# An antibody Fv against small nuclear ribonucleoprotein G

The starting design was an antibody Fv that laid its CDR-H3 along a strand of small nuclear ribonucleoprotein G from Ustilaginomycotina. All structures and binding effects described here were computed, not measured.

Starting design: VH: QVQLVQSGAEVKKPGASVKVSCKASGYRFTYYDMHWVRQAPGQGLEWMGYISPYSGKTNYHQNFKDRVTMTRDTSISTAYMELSRLRSDDTAVYYCARYAGIIVPGRYDNPWGQGTTVTVSS VL: DIVMSQSPSSLSASVGDRVTITCKSSQSLSTGFEYVIQLAWYQQKPGKSPKLLIYWASTRASGVPDRFSGSGSGTDFTLTISSLQPEDFATYYCQQERSGITFGQGTKLEIK

Target: MAKVSQPELKRFLDKRIAVNIQGGRKIQGTLRGFDMFLNLVVDEAIEQVHPEAGNPNVWQDGDRCGTVVVRGNSVTSLEALENVKTR

Co-folded model of the target and the binder:
């Protein structure tokens, strides 16, 4: 899945997002910033986990992480969890 | 407990190659990038690059780009760093270190291996 | 590469002293948030691996004594040891992670 460019990331500022990370990791949180290297600053982050013996597409809330920095090279995809205006 | 255990000391002649291993335990090996850092006797720390154990992708510092190869074997949770065409100034302690792709307040863990001494001499 | 310059290269101090080590980066290490700064401090004792002391310029890593503190933003950073202990004999490194990784050249602290 292609990474989101800087102009597209502006639309997600201050929105709840899910970030899929290399190694099969996933976090949810509020996008507060990004830099020219596409590193992300995510507030109120909650790591997502799989229930045991599970379907890899089933997620539940795990640890609350607070504010995190996600390295841009580690991001595989990013999704909005709330509506984002197209205009 | 998270552990990074490196292979033993090596003595090499100029022109040879060395391959250092770093065996990880106590965590999901593919979740974290593995970095390699070296330190010549009496000198500071010099970052060499990293590998993603998940994808196998590497990022090498320009000073090592034409001589270093970083690989991994996910079936045994082991990362490798190979340095070729060794010179006497490659004599150093070589470390593996686990860096997180996510930095989490209060939970940032940065384990290092014990180091592998590589001596390059005639 | 972002260049990291430390000062001083070495110092001697007595147990109980307050010591200060500085680090300058060639580019800003600030992010989109003021408190998230891509600068860390490491301690290395002779014959041992480096140990993380401070990340995000001012956040102590787990298990690090309160006498260690970090401050600074942008390009200028400081590590302070408020009351030097005998076990603090070590070399200290700053490290940036905004673009690749670069360490400062190190500051050797000798305790008298």
């Amino acid at each position: 899945m292609a990474k989101v460019s800087q102009p597209e990331l502006k639309r997600f500022l201050d929105k709840r997002i899910a970030v899929n990370i290399q190694g099969g990791r996933k976090i949810q949180g509020t996008l507060r910033g990004f830099d020219m290297f596409l590193n992300l600053v995510v507030d109120e982050a909650i790591e997502q986990v799989h229930p045991e013996a599970g379907n890899p597409n089933v997620w539940q809330d795990g640890d609350r992480c607070g504010t995190v920095v996600v390295r841009g090279n580690s991001v595989t995809s990013l999704e909005a969890l709330e509506n984002v205006k197209t205009r | 407990q998270v552990q990074l255990v490196q292979s033993g000391a090596e003595v090499k002649k100029p022109g040879a190659s060395v391959k250092v291993s770093c065996k990880a335990s106590g965590y999901r090996f593919t979740y974290y990038d593995m970095h390699w850092v070296r330190q010549a006797p009496g000198q500071g720390l010099e970052w060499m690059g990293y590998i993603s154990p998940y994808s196998g992708k590497t990022n090498y510092h320009q000073n090592f780009k034409d001589r270093v190869t970083m690989t991994r074997d996910t079936s045994i949770s082991t990362a490798y760093m190979e340095l070729s065409r060794l010179r006497s100034d490659d004599t150093a302690v070589y470390y593996c270190a686990r860096y997180a792709g996510i930095i989490v307040p209060g939970r940032y863990d940065n384990p290092w291996g014990q180091g592998t001494t590589v001596t390059v001499s005639s | 590469d972002i260049v990291m310059s430390q000062s001083p290269s070495s110092l001697s101090a007595s147990v109980g002293d307050r010591v200060t080590i500085t680090c300058k980066s060639s580019q800003s290490l600030s992010t989109g948030f003021e408190y998230v700064i891509q600068l860390a401090w490491y301690q290395q004792k002779p014959g041992k691996s480096p140990k993380l002391l401070i990340y995000w310029a001012s956040t102590r890593a787990s298990g690090v004594p309160d006498r260690f503190s970090g401050s600074g933003s942008g390009t200028d950073f400081t590590l302070t040891i408020s009351s030097l202990q005998p076990e603090d004999f070590a070399t200290y490194y700053c490290q940036q992670e905004r673009s690749g990784i670069t360490f400062g050249q190190g500051t050797k602290l000798e305790i008298k």

Binder residues carry H: or L: for the heavy or light chain, and target residues have no prefix. Numbering is sequential along each chain and follows no antibody scheme.

At the centre, H:Gly101 and H:Ile103 made main-chain hydrogen bonds with Arg71 and Val69, while H:Ile102 rested on Ile21 and Val68. To one side, H:Tyr31, H:Ser52 and H:Tyr54 met the Gln22–Arg25 turn. The light chain covered Phe37, Val41 and Val69. Salt bridges joined H:Arg107 to Asp63 and L:Arg98 to Asp35. Each variant was built on, and compared with, the best design so far, called the template.

## Variant 1: H:Tyr31Thr, H:His35Trp and H:Ile103Ala

Once H:Tyr31Thr, H:His35Trp and H:Ile103Ala were introduced, binding was expected to fall far below the template's. H:Tyr31 had lain against Gly23 and Arg25, H:Ile103 had paired with the Val69 backbone, and H:His35 had made no consistent contact. The variant could not be placed reliably, so its contacts were unknown. Shrinking interface side chains or crowding the Fv with tryptophan could each have contributed.

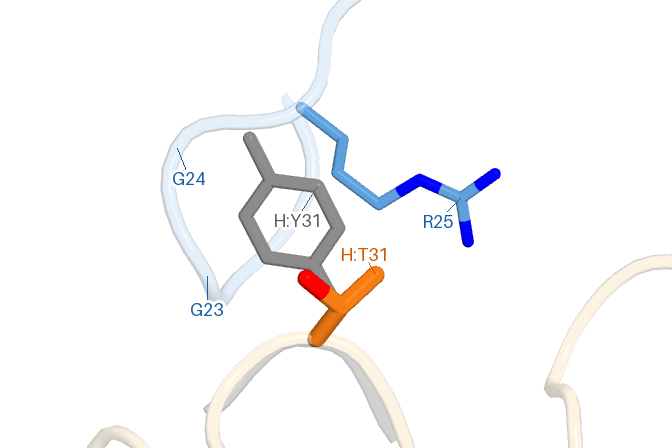
H:Tyr31Thr overlaid on the template's pose near Gly23, Gly24 and Arg25, with the old side chain gray, the new one orange and target residues blue. In every panel, a dashed line is a polar contact in that particular model; the text counts only contacts that most of the models share.

## Variant 2: H:Ile103Met and H:Pro105Phe

What H:Ile103Met and H:Pro105Phe did to predicted binding was reduce it sharply. No dependable pose emerged. H:Pro105 had only grazed Cys65 and Thr67, but proline restrains a loop, and β-branched isoleucine favors the extended backbone that paired with Val69. The replacements may therefore have unsettled CDR-H3.

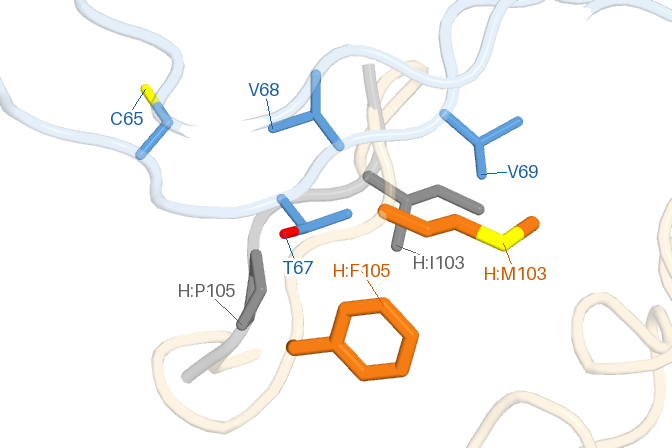
H:Ile103Met and H:Pro105Phe beside Cys65, Thr67, Val68 and Val69.

## Variant 3: H:Tyr32Leu, H:Tyr54Arg and H:Ser55Arg

In the calculations, H:Tyr32Leu, H:Tyr54Arg and H:Ser55Arg were predicted to weaken binding greatly. H:Tyr54 had covered Gln22 and Gly23, H:Tyr32 had brushed Arg25, and H:Ser55 had no regular partner. The new complex was too uncertain to read, though adjacent arginines may have been poorly suited to a turn already bearing Arg25.

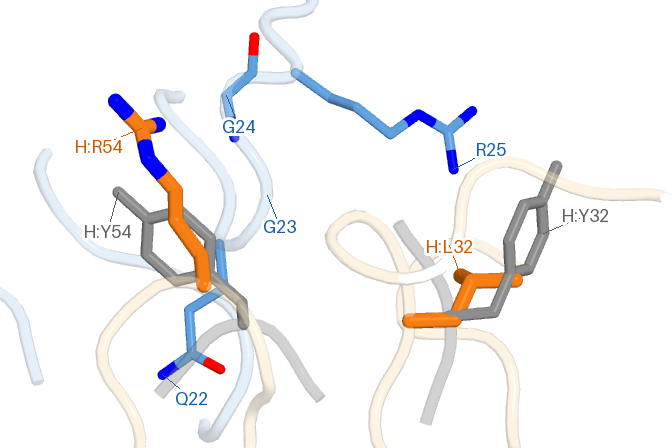
H:Tyr54Arg and H:Tyr32Leu beside the turn from Gln22 to Arg25.

## Variant 4: H:Asp33Gln and L:Val36Leu

With H:Asp33Gln and L:Val36Leu applied, modelled binding was enhanced. The aspartate had scarcely reached Ser74, whereas the longer, neutral glutamine hydrogen-bonded to Asn73 and Ser74. The leucine kept valine's contact with Val69 and extended to Val41.

Extra reach at either site plausibly outweighed the losses: the H:Arg107 salt bridge to Asp63, and the packing of H:Val104 on Cys65 and L:Phe33 on Val41. Both replacements were carried forward.

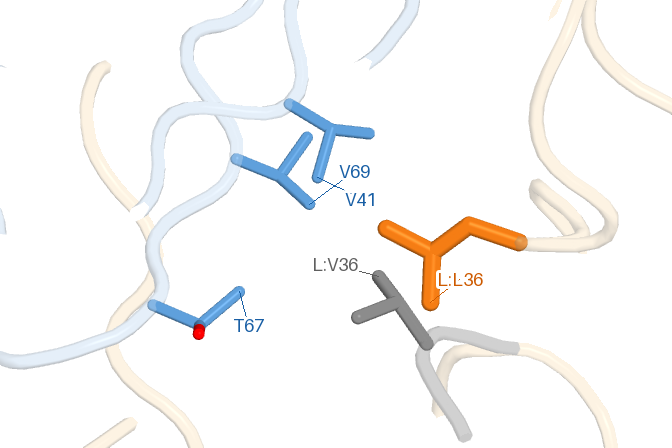
L:Val36Leu beside Val41, Thr67 and Val69.

## Variant 5: H:Ser55Arg and H:Tyr108Phe

Once H:Ser55Arg and H:Tyr108Phe were made, binding was expected to drop steeply. In the template, H:Ser55 skimmed Gln22 and H:Tyr108 hydrogen-bonded to Arg71; the variant had no trustworthy pose. Removing the tyrosine hydroxyl was one plausible cause, but H:Ser55Arg had also appeared in variant 3, and the effects could not be separated.

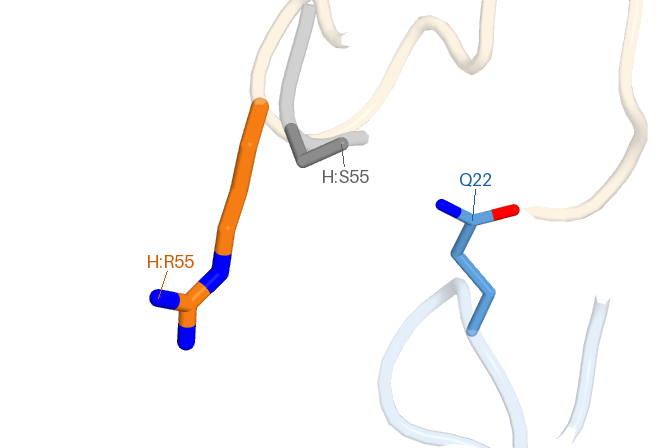
H:Ser55Arg overlaid on the template's pose near Gln22.

## Variant 6: H:Tyr54Trp

What H:Tyr54Trp did to computed binding was essentially nothing. Tryptophan lay on Gly23 and Gly24 just as tyrosine had, and H:Val104 regained Cys65. A glycine turn offers mostly backbone, so the larger ring probably found little more to bury. The template kept its tyrosine.

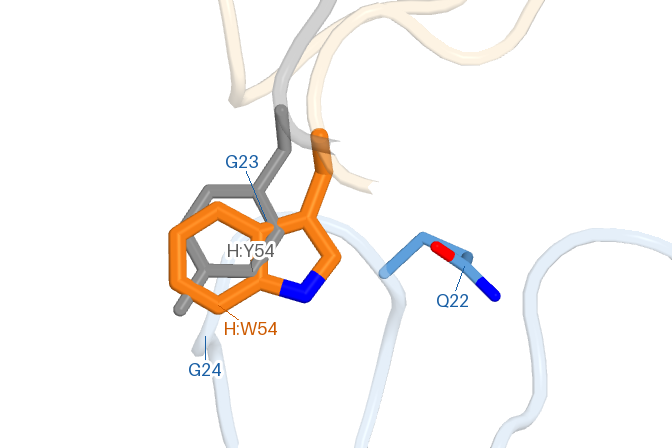
H:Tyr54Trp beside Gln22, Gly23 and Gly24.

## Variant 7: H:Ile102Phe

H:Ile102Phe was predicted to strengthen binding. Isoleucine had touched Ile21 and Val68; phenylalanine kept these and reached Arg25, Ile27 and Val70, while H:Val104 recovered Cys65. The ring apparently filled a hydrophobic patch that isoleucine had only partly covered, with the aliphatic stem of Arg25 perhaps forming its rim. This replacement came alone, so the gain could be assigned to it, and it joined the template.

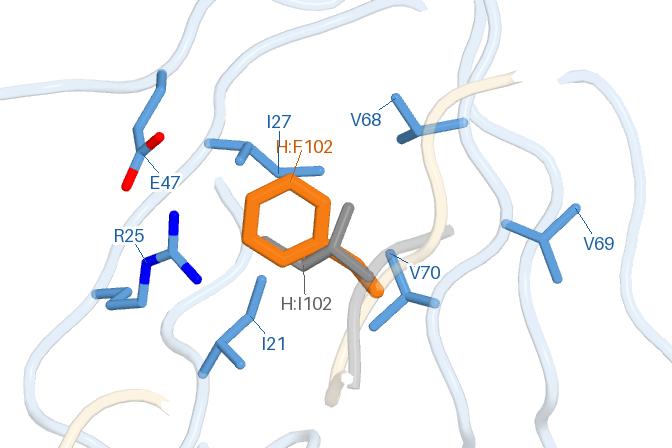
H:Ile102Phe among Ile21, Arg25, Ile27, Val68 and Val70.

## Variant 8: H:Thr30Lys and H:Ala100Arg

With H:Thr30Lys and H:Ala100Arg in place, predicted binding was much reduced. Lysine grazed Gly23 as threonine had, and arginine preserved alanine's backbone hydrogen bond to Arg71. Elsewhere, H:Gln33 lost its bond to Asn73, and L:Leu36 shifted from Phe34 to Val69. These modest changes hardly explained so large an effect, although added positive charge near Arg71 may have mattered.

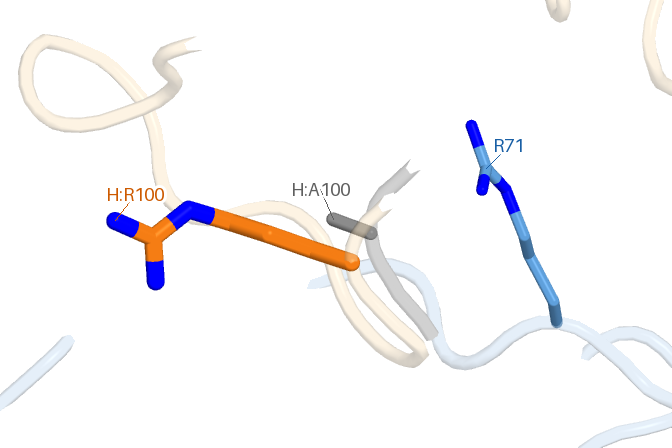
H:Ala100Arg beside Arg71.

## Variant 9: H:Tyr50Gln, H:Ala100Pro and L:Phe33Arg

Once H:Tyr50Gln, H:Ala100Pro and L:Phe33Arg were combined, binding was expected to increase. H:Tyr50 had by then only a marginal contact with Asn73, and glutamine made a hydrogen bond there. Proline kept the backbone bond to Arg71 and may have stiffened the base of CDR-H3. L:Phe33 had rested on Arg32 and Gly33, whereas the arginine lay against Val41. Nearby, L:Leu36 gave up Phe34 and Asn39 for Val69.

No single replacement could take the credit, and all three entered the template.

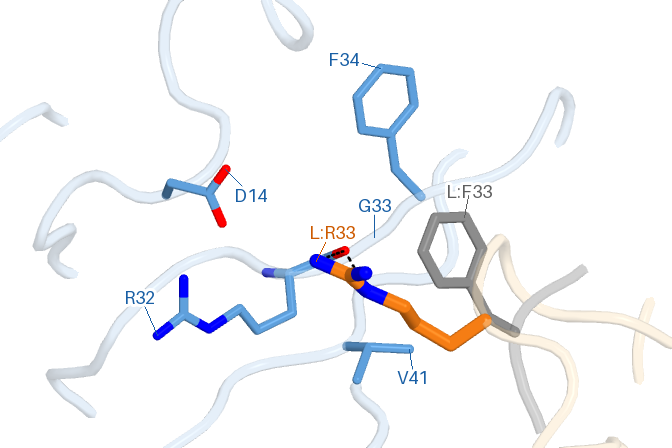
L:Phe33Arg near Asp14, Arg32, Gly33, Phe34 and Val41.

## Variant 10: H:Thr30Ile and H:Tyr54Trp

The predicted effect of H:Thr30Ile and H:Tyr54Trp on binding was negligible. Isoleucine, like threonine, merely brushed Gln22 and Gly23. Tryptophan added Gln22 and Thr76 to tyrosine's contacts with Gly23 and Gly24, but wider coverage at this edge seemed to be worth little. Neither replacement was kept.

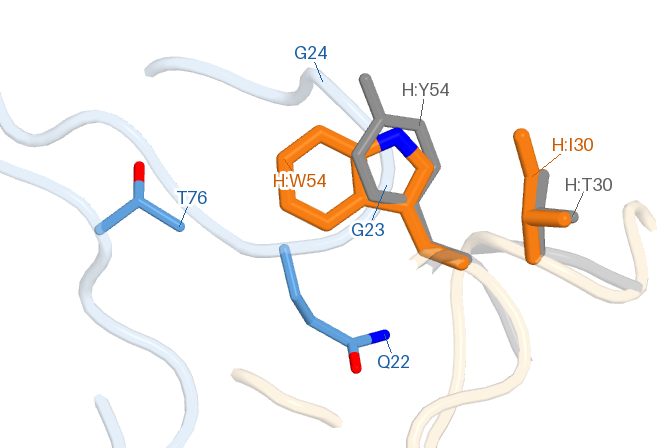
H:Tyr54Trp and H:Thr30Ile near Gln22, Gly23, Gly24 and Thr76.

## Variant 11: H:Tyr99His and H:Phe102His

In the calculations, H:Tyr99His and H:Phe102His were predicted to weaken binding severely. The Fv found no convincing placement. H:Tyr99 had only skimmed Arg71, while H:Phe102 had sat among Ile21, Arg25, Ile27 and Val70. Putting a polar imidazole into that largely hydrophobic patch seemed the likelier problem, though neither histidine was tested alone.

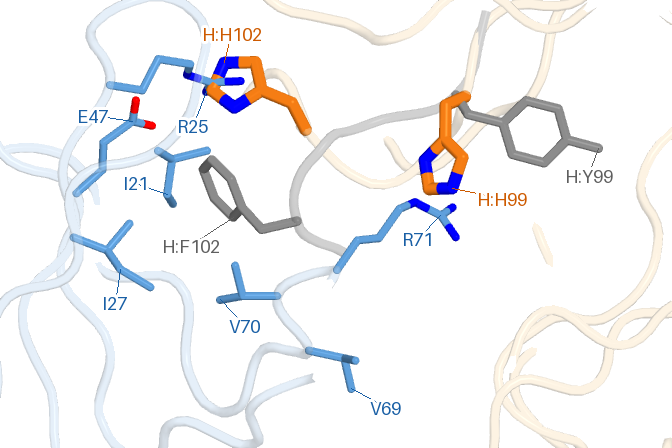
H:Phe102His and H:Tyr99His overlaid on the template's pose near Ile21, Arg25, Ile27, Val70 and Arg71.

## Variant 12: H:Phe102Ile and L:Arg33Leu

With H:Phe102Ile and L:Arg33Leu applied, modelled binding was greatly diminished. Isoleucine retreated to Ile21 and Val68, leaving Arg25, Ile27 and Val70, while leucine met Val41 as arginine had. H:Gln33 lost its bonds to Asn73 and Ser74, and H:Pro105 left Thr67, although L:Glu97 gained packing against Arg71. Loss of the ring fitted the lesson of variant 7, without excluding a cost from the light-chain replacement.

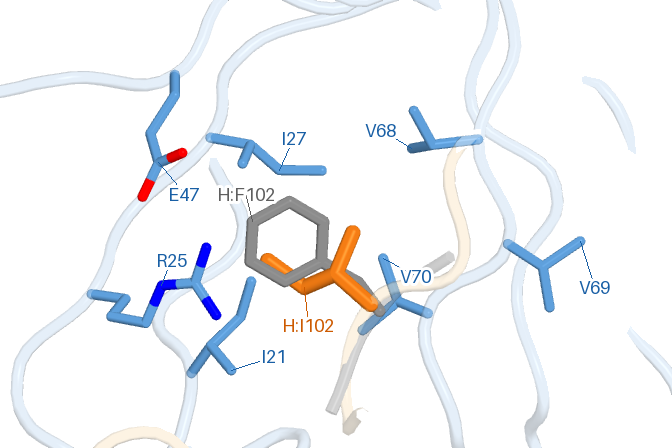
H:Phe102Ile among Ile21, Arg25, Ile27, Val68 and Val70.

## Variant 13: H:Thr30Ala and H:Tyr108Ala

Once H:Thr30Ala and H:Tyr108Ala were introduced, binding was expected to decrease sharply. H:Ala30 kept threonine's faint contact with Gln22 and Gly23, but H:Ala108 lost the hydrogen bond to Arg71 and found no other partner. Together with variant 5, this suggested that the tyrosine and its hydroxyl mattered.

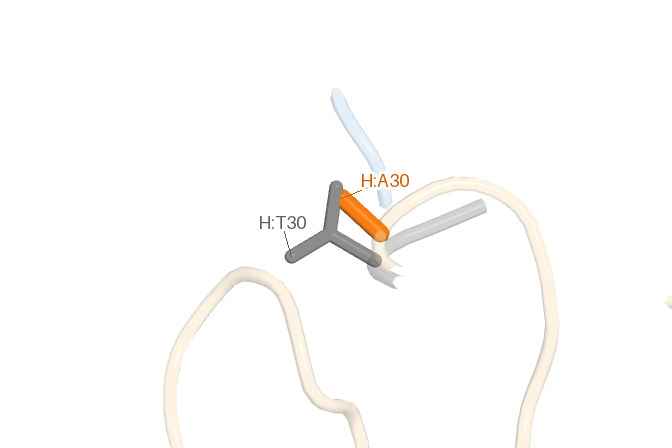
H:Thr30Ala, with no target residue near enough to be drawn.

## Variant 14: H:Ser52Asn, H:Tyr99Trp and L:Arg98Leu

What H:Ser52Asn, H:Tyr99Trp and L:Arg98Leu did to computed binding was cut it heavily. Leucine retained the Phe37 contact and the backbone bond to Asn39, but lost arginine's packing and salt bridge with Asp35. Asparagine touched Gln22 without serine's hydrogen bond, tryptophan lost tyrosine's slight contact with Arg71, and H:Tyr54 slipped off Gly24. The missing polar interactions offered a reasonable explanation, with their shares unknown.

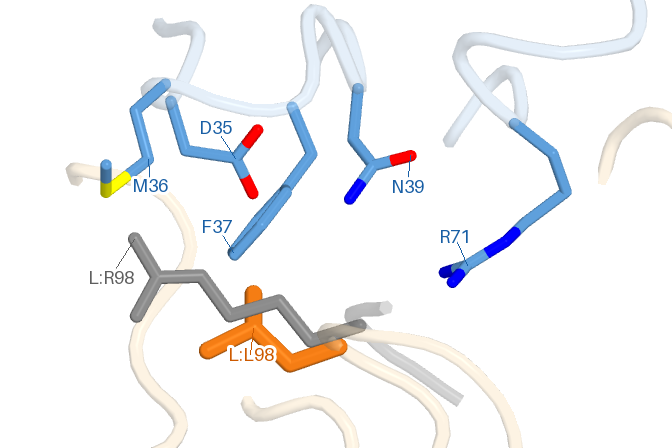
L:Arg98Leu near Asp35, Met36, Phe37, Asn39 and Arg71.

## Variant 15: H:Thr30Val and H:Tyr54Asn

H:Thr30Val and H:Tyr54Asn were predicted to leave binding about unchanged. Valine stayed at the fringe of Gln22 and Gly23. Asparagine gave up Gly24 but still touched Gly23 and hydrogen-bonded to its backbone, while H:Gln33 lost its bond to Ser74. The turn apparently accepted a small polar partner about as readily as a ring. The template stayed as it was.

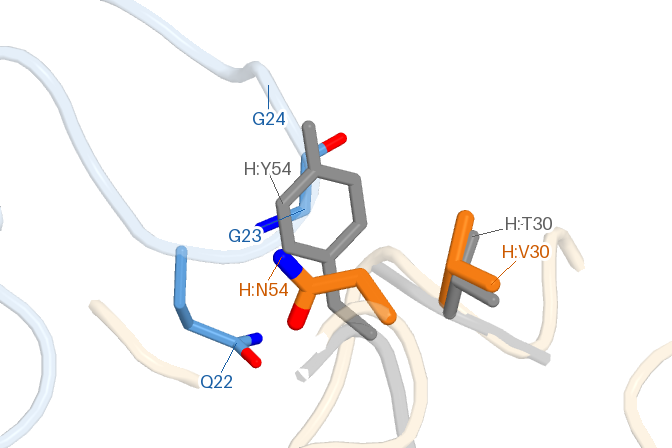
H:Tyr54Asn and H:Thr30Val beside Gln22, Gly23 and Gly24.

## Variant 16: H:Gly101Ser

With H:Gly101Ser applied, predicted binding was maintained. Serine preserved the main-chain pairing with Arg71 but lost glycine's backbone bond to Ser74. There seemed to be room for a small side chain as long as the pairing survived. It brought no advantage and was not carried forward.

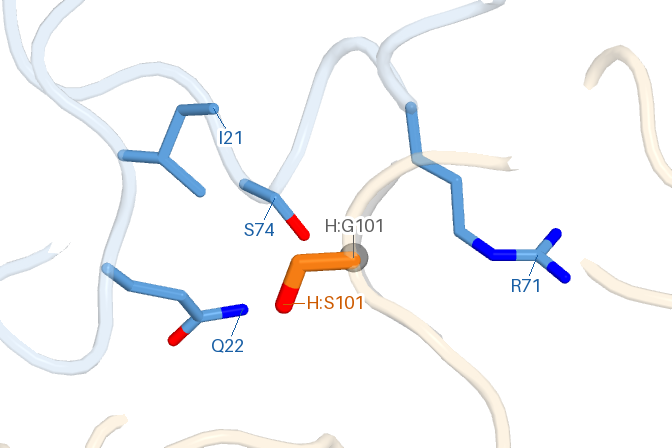
H:Gly101Ser near Ile21, Gln22, Arg71 and Ser74.

## Variant 17: H:Pro100Ala and H:Phe102Ile

Once H:Pro100Ala and H:Phe102Ile restored the starting residues, binding was expected to fall far below the template's. Alanine kept the backbone bond to Arg71, while isoleucine again traded Arg25, Ile27 and Val70 for Val68. New packing of H:Ile103 on Arg71 and L:Tyr35 on Thr67 did not compensate. An underfilled patch was the likeliest cause, perhaps compounded by a looser loop.

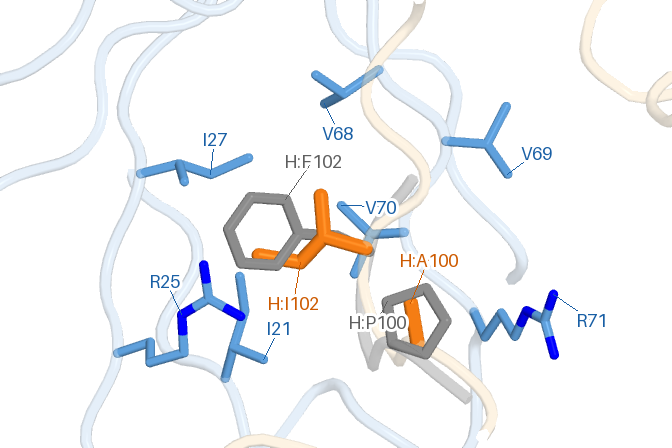
H:Phe102Ile and H:Pro100Ala near Ile21, Arg25, Ile27 and the Val68–Arg71 strand.

## The final design

The best design was variant 9, which carried H:Asp33Gln, H:Tyr50Gln, H:Ala100Pro, H:Ile102Phe, L:Phe33Arg and L:Val36Leu. It was predicted to bind far better than the start, and its interface was modelled with confidence.

Final design: VH: QVQLVQSGAEVKKPGASVKVSCKASGYRFTYYQMHWVRQAPGQGLEWMGQISPYSGKTNYHQNFKDRVTMTRDTSISTAYMELSRLRSDDTAVYYCARYPGFIVPGRYDNPWGQGTTVTVSS VL: DIVMSQSPSSLSASVGDRVTITCKSSQSLSTGREYLIQLAWYQQKPGKSPKLLIYWASTRASGVPDRFSGSGSGTDFTLTISSLQPEDFATYYCQQERSGITFGQGTKLEIK

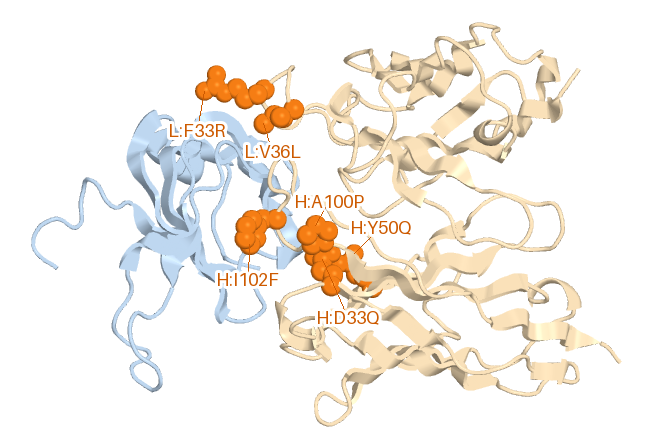
The whole final complex, with the target pale blue, the binder pale orange and side chains that differ from the start as orange spheres.

## What this target wanted from a binder

The predictions favored a CDR-H3 that paired its backbone with Val69 and Arg71 and set a large nonpolar ring, H:Phe102, against Ile21, Arg25, Ile27 and Val70. That was the only gain isolated by a single replacement, and every variant that removed the ring fared much worse.

Around this core, they favored matched polar partners: H:Gln33 and H:Gln50 at Asn73 and Ser74, H:Ser52 at Gln22, H:Tyr108 and L:Glu97 at Arg71, and L:Arg98 at Asp35. L:Leu36 supplied aliphatic cover for Val41 and Val69, with L:Arg33 alongside, and H:Pro100 may have steadied the central loop. Support for these came from combined replacements or modelled contacts alone, so it was less direct.

The edge by Gly23 was permissive but unrewarding: tryptophan or asparagine could stand in for H:Tyr54, and isoleucine or valine for H:Thr30, without gain. The predictions disfavored combinations that added positive charge near that turn or Arg71, replaced H:Ile103, removed the partners of Arg71 or Asp35, or put a smaller or more polar residue in place of H:Phe102.